A threonine, flanked by a glutamate and a phenylalanine in one helix, sits in the middle of this site on a CBS domain-containing protein from an unclassified Bdellovibrio. Facing it is a 65-residue helical minibinder. The structures and binding effects here are a prediction model's educated guesses, and nothing has been measured.

Target: MTAIEPAHAKDVMTKKVVTIPVGRSLEDAVEVMRDLRVRHLPIVDNQGAIVGVLTSKDFSYLKDLSKFHVETFMSVPVEWVDEDTPLRQAILRMIEKKISCLLISDERRELAGIITAEDLLWFLAQHLEKEEKKHSPLTILDVQSLDEIANQISLTGL

Starting binder: MSAEERRAALLERMIEAIRRIARRYRDFKGDRRRILEDLAELYSEELDLDYEEVLRIAEAIFEEA

Here is the predicted structure of the unmutated complex.
């Protein structure tokens, strides 16, 4: 393969996913998001099951985050794909569902990782940089495709 | 529009919003108490309504869902 491209969800997912339990405040969640520089946190119940995903934009309008809890603003149901899902299919799922975050399950159906639209944009940017270095700096022929992806992500409120 | 009509319109919009939220949690098996209390806090503050009244409305809507 002349270019190293991710083929499956597991090739691009973030493996060390920090979660936050049901009952924690939005203020606690923001502290975790800030410390980890993430915008999405899976929410777990007291049995360790993922019950939702909290996204910072969904509560950013609130003035007093200490009054409110993560489960009230989380997205439900959670969207999952397995580790071996082809990356193109995972991307199309995000576009179709108008979501910026997918959870990745392992063969035991447990949380293996997370993919965000930001991660995908970062991987695309790295690919474009490598193509510029291998070829002329004018071989950025996929700008129209990138615009289409960015437009779909904007419609989901990324 | 009278103050009474404005209040009724605000309540109706709140009820629709809470119904949308309740449908989202239809299959959620966890304890809904904090969700109901947060919705009552949010909407009573936002719409200048009585907290207990909003809480009762939210509870009724979630029971229907």
């Amino acid at each position: 393969m002349t270019a190293i491209e991710p083929a499956h969800a597991k090739d691009v997912m973030t493996k060390k996913v920090v979660t936050i339990p049901v009952g924690r405040s939005l203020e606690d969640a923001v502290e975790v998001m800030r410390d980890l520089r993430v915008r999405h946190l899976p929410i777990v119940d007291n049995q360790g099951a993922i019950v939702g995903v909290l996204t910072s934009k969904d509560f950013s309008y609130l003035k007093d985050l200490s009054k409110f809890h993560v489960e009230t603003f989380m997205s439900v149901p959670v969207e999952w794909v397995d580790e071996d899902t082809p990356l193109r299919q995972a991307i199309l799922r995000m576009i179709e569902k108008k979501i910026s975050c997918l959870l990745i399950s392992d063969e035991r159906r447990e949380l293996a990782g997370i993919i965000t639209a930001e991660d995908l944009l970062w991987f695309l940017a790295q690919h474009l940089e490598k193509e510029e270095k291998k070829h002329s700096p004018l071989t950025i022929l996929d700008v129209q495709s990138l615009d289409e992806i960015a437009n779909q992500i904007s419609l989901t409120g990324l | 529009m009278s103050a009474e009509e404005r209040r009724a319109a605000l309540l109706e919009r709140m009820i629709e919003a809470i119904r949308r939220i309740a449908r989202r949690y239809r299959d959620f098996k966890g304890d809904r108490r904090r969700i109901l209390e947060d919705l009552a806090e949010l909407y009573s503050e936002e719409l200048d309504l009585d907290y207990e009244e909003v809480l009762r409305i939210a509870e009724a809507i979630f029971e229907e869902a």

That threonine is the target's T72. Mutations are always in the binder, and each candidate is compared with the working design, the best so far.

The first candidate has R to Y at position 34 and L to A at 39, both in helix 2. R34 touches the target's G23 and H69 and forms a salt bridge with E71, while L39 rests on T72. The pair is computed to be very unfavorable. No reliable pose emerges, perhaps because a charge pair and a nonpolar contact go together.

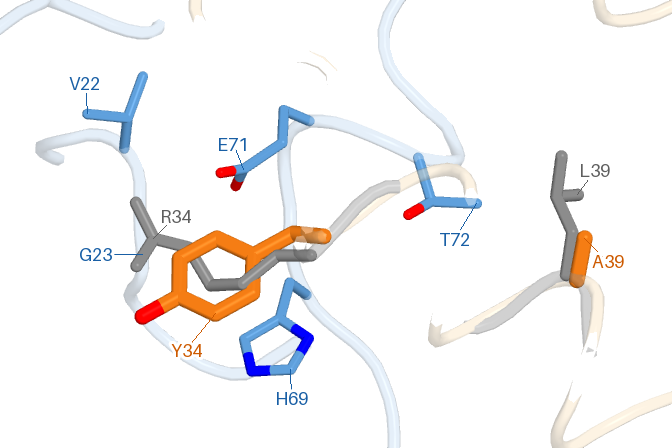
R to Y at 34 and L to A at 39 near target G23, H69, E71 and T72, with old side chains gray, new ones orange and target residues blue. Dashes in these pictures mark polar contacts in a single prediction; the text counts only contacts that most of the models share.

Next come R to Q at position 24, in helix 1, and D to Y at 38, in helix 2. R24 only grazes the target's T72, M74 and V76. D38 lies against its F68 and hydrogen-bonds to H69 and T72. The modelled interaction gets weaker. The binder moves, putting Q24 by the target's D28, E31 and V32, and Y38 by K16, V18 and L36. A bulky ring probably cannot reproduce aspartate's short hydrogen bonds.

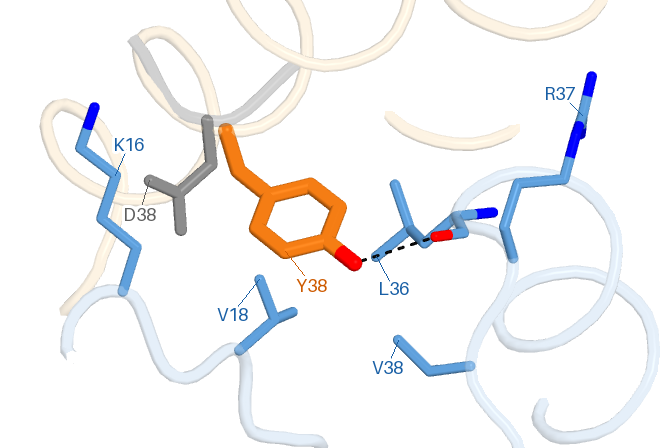
D to Y at 38, binders superimposed, with target K16, V18 and L36.

Another candidate combines Y to H at position 25 (helix 1) with E to V at 41 (helix 2). Y25 hydrogen-bonds to the target's backbone at E71 and T72 and touches V76. E41 lies along its K67 and F68, pairing with the lysine's charge. The combination is predicted to be harmless, with no real gain. H25 keeps only the bond to E71 and V41 touches only F68, so the lost contacts may be dispensable.

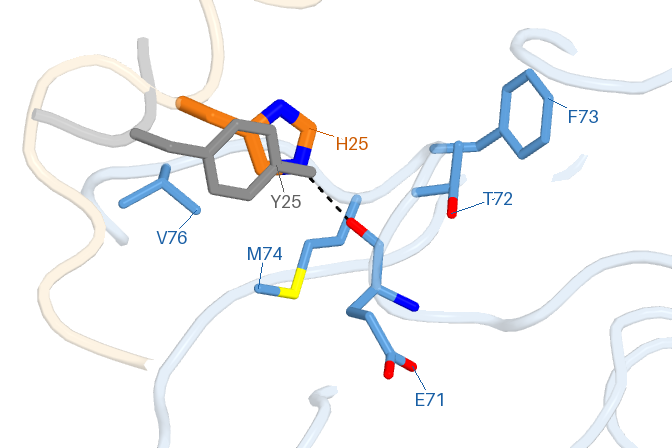
Y to H at 25 beside target E71, T72 and V76.

Now take R to L at position 34, the partner of target E71, with I to M at 35, a helix 2 residue packed against E71 and T72. This binder is less likely to bind, by the model. M35 keeps those contacts, L34 still reaches G23 and H69, and Y25 gains the target's M74. The missing salt bridge is the likeliest cost.

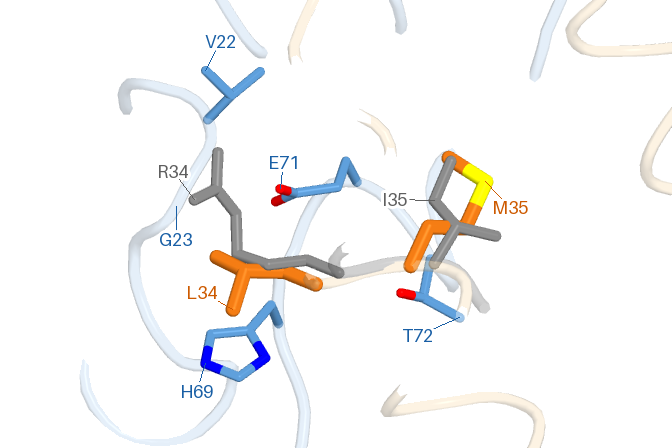
R to L at 34 and I to M at 35 facing target G23, H69, E71 and T72.

The same two neighbors of target E71 change again, R to Q at position 34 and I to R at 35. The result is predicted to be very harmful, and the model cannot settle on a pose. Moving the positive charge one residue along apparently fails to preserve the pairing, and it may crowd a spot suited to a nonpolar group.

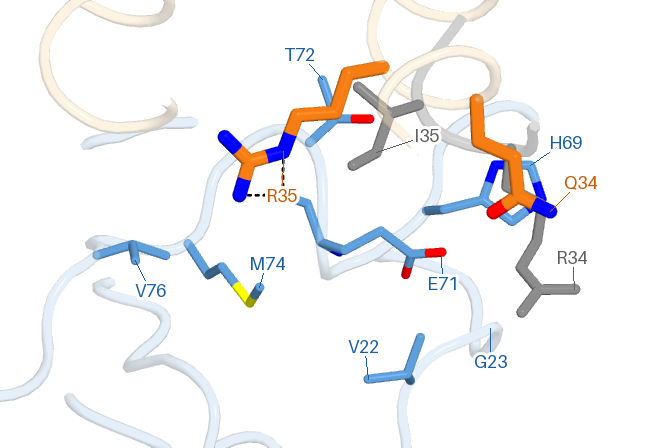
R to Q at 34 and I to R at 35 near target H69, E71 and T72.

With R to E at position 34 and D to Q at 38, the mutations fall on the salt bridge to target E71 and the hydrogen bonds to H69 and T72. The modelled interaction gets much weaker, leaving no trustworthy pose. E34 would presumably repel E71, and Q38 is longer than aspartate and uncharged.

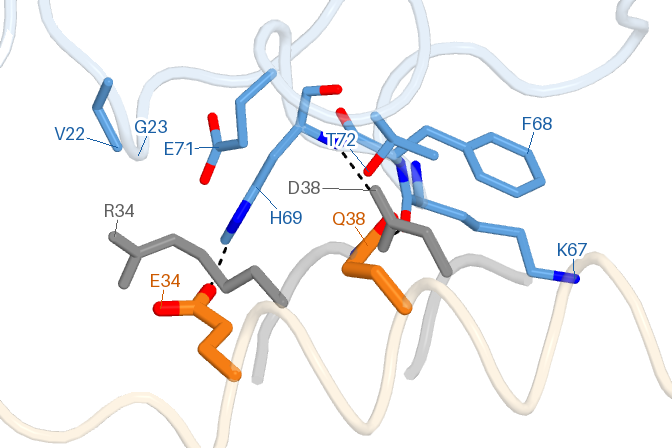
R to E at 34 and D to Q at 38 near target F68, H69, E71 and T72.

What about R to Y at position 24, on the fringe near target V76, plus D to E at 38, the partner of H69 and T72? By the model, binding becomes far less likely. Placement is uncertain. E38 retains the charge, so its extra length may be the trouble, though Y24 could contribute.

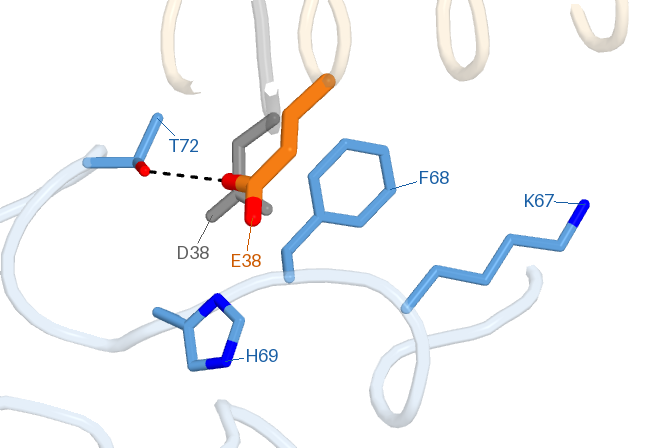
D to E at 38 near target F68, H69 and T72.

The next candidate has Y to S at position 25 and I to L at 35, where both original residues contact the target's E71 and T72. This is computed to be strongly unfavorable. With no dependable pose, the cause is unclear, although shrinking one side chain while reshaping the other could loosen their shared packing.

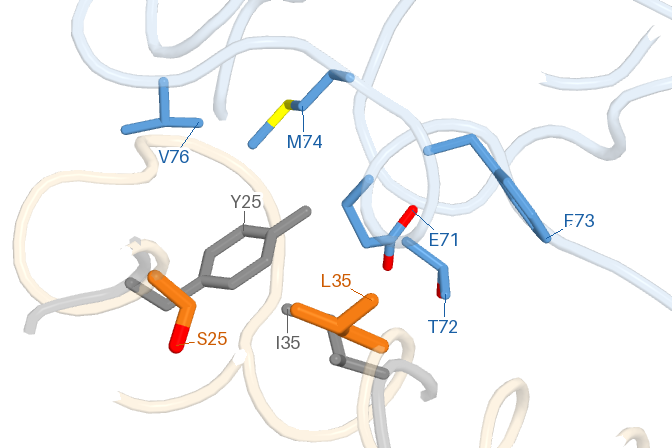
Y to S at 25 and I to L at 35, superimposed on the earlier pose, with target E71, T72 and V76.

R to N at position 34 and L to Q at 39 replace the residues on target E71 and T72, respectively. The prediction is that they do great harm. No convincing complex forms, plausibly because asparagine cannot make the salt bridge and glutamine puts a polar group into nonpolar packing.

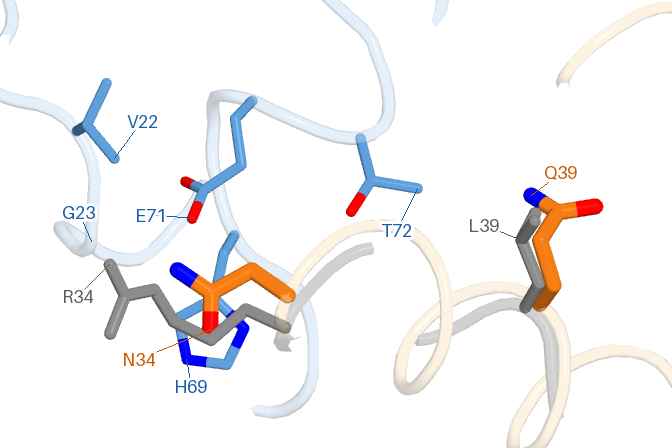
R to N at 34 and L to Q at 39 near target H69, E71 and T72.

Then A to M at position 9, a helix 1 residue away from the target, joins Y to H at 25, which bonds to the backbone of target E71 and T72. The modelled interaction weakens. M9 makes no lasting contact, and H25 bonds to E71 and touches T72. Binder E41 stops packing on K67 while L42 gains the target's L62. These shifts don't clearly explain the decline.

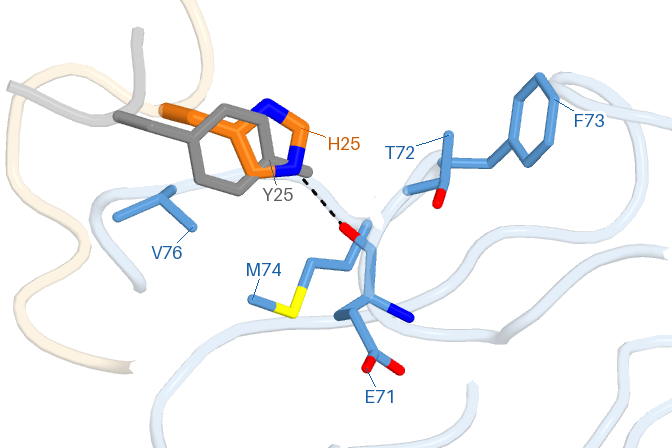
Y to H at 25 alongside target E71, T72 and V76.

E to L at position 41 comes with E to A at 64. E41 is the residue on target K67 and F68, while E64, in helix 3, has no regular target contact. The pair is predicted to be helpful and becomes the working design. L41 covers both target residues without the salt bridge, and A64 stays clear. Leucine probably suits the phenyl ring and lysine's hydrocarbon stem, but the two mutations cannot be separated.

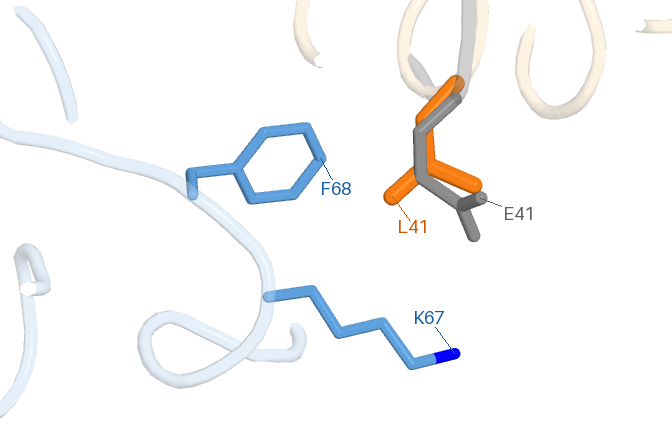
E to L at 41 against target K67 and F68.

On that background come R to I at position 24, loosely near target M74 and V76, and D to K at 38, bonded to H69 and T72. The model makes this candidate much less likely to bind. It docks elsewhere, with I24 on the target's D28 and V32 and K38 on L36. A long cation seems a poor substitute for a compact hydrogen-bond acceptor.

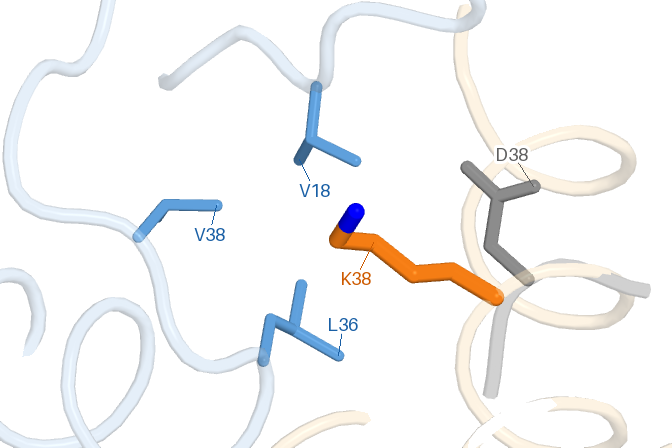
D to K at 38, binders superimposed, with target V18, L36 and V38.

Consider F to I at position 28 with E to Y at 45. F28 reaches from a binder loop to the target's V51 and M74, and E45, in helix 2, pairs with K67. Together they are computed to be unfavorable. I28 touches V76 instead, and Y45 finds no stable partner, though Y25 picks up M74. Isoleucine may be too short to fill the ring's place.

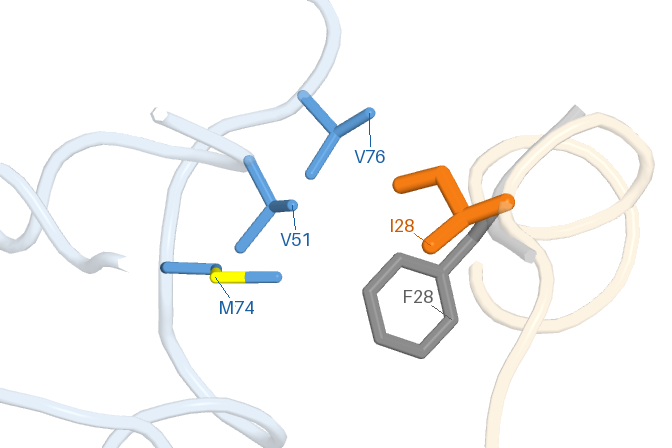
F to I at 28 near target V51, M74 and V76.

Y to H at position 25, against target E71, T72 and V76, is now paired with L to M at 42, a helix 2 residue on F68. The mutations are predicted to be harmful. H25 holds only the E71 backbone, while M42 touches F68 and also the target's F73. The added contact evidently guarantees nothing, and the blame is hard to assign.

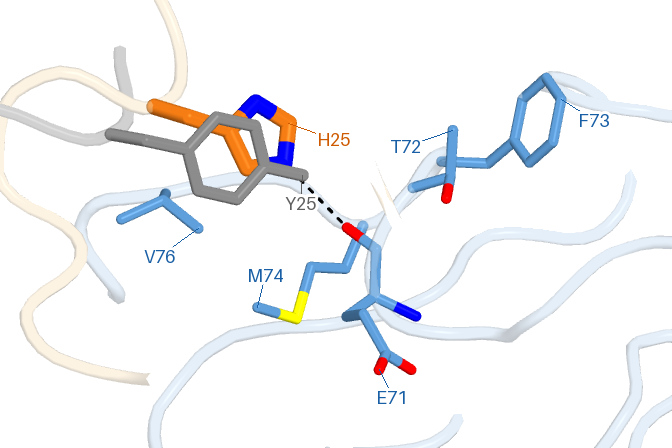
Y to H at 25 with target E71, T72 and V76.

R to Y at position 24, beside target V76, and D to I at 38, the partner of H69 and T72, follow. The modelled interaction is far weaker, with no well-defined pose. Isoleucine's side chain cannot hydrogen-bond, a likely reason, although position 38 has never changed alone.

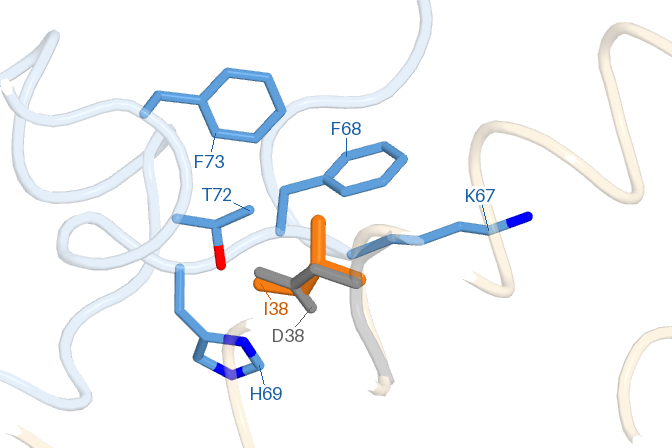
D to I at 38, superimposed on the earlier pose, with target F68, H69 and T72.

Y to E at position 25 and L to F at 41 alter the contact with target E71, T72 and V76 and the packing on K67 and F68. This candidate is more likely to bind, by the model, and becomes the working design. E25 leaves the interface, but binder R24 now bonds to the backbone of E71 and lies on V76, and binder D27 meets the target's P77. F41 keeps K67 and F68, while R34 loses some packing and E45 its salt bridge. The larger ring may cover F68 better, or R24 may benefit from the vacated space.

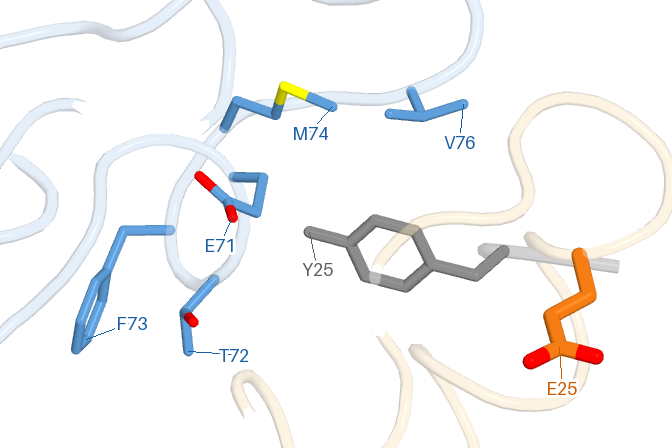
Y to E at 25 near target E71, T72 and V76.

That design is the best overall, carrying Y to E at 25, E to F at 41 and E to A at 64. It is more likely to bind than the start, by the model, and its interface is predicted with confidence.

Final binder: MSAEERRAALLERMIEAIRRIARRERDFKGDRRRILEDLAFLYSEELDLDYEEVLRIAEAIFEAA

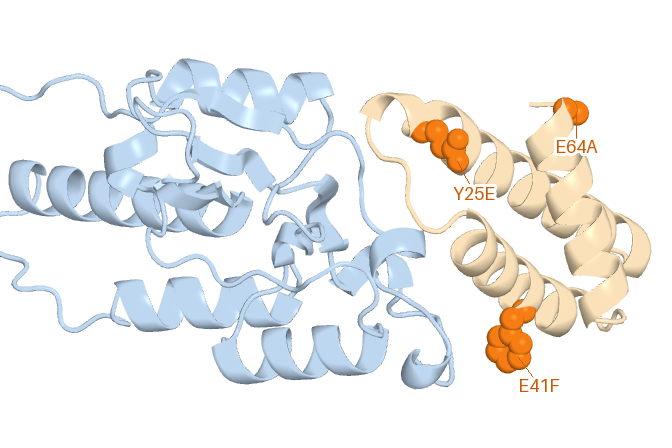
The whole complex, target pale blue and binder pale orange, with side chains that differ from the start as orange spheres.

For this target, the predictions favor a binder with aspartate at 38 for the target's H69 and T72, and arginine at 34 for its E71. Every candidate replacing either is computed to be unfavorable, though always with a second mutation. Around them, the model prefers nonpolar packing: I35 and L39 on T72, F28 on the patch including V51 and M74, L42 on F68, and a large hydrophobic residue at 41 over K67 and F68. Salt bridges to K67 appear optional. The target's exposed backbone at E71, T72 and M74 takes hydrogen bonds, supplied in the best design by binder R20 and R24 rather than by tyrosine at 25. The predictions argue against lengthening or neutralizing 38, removing the positive charge at 34, and placing polar groups at 35 or 39.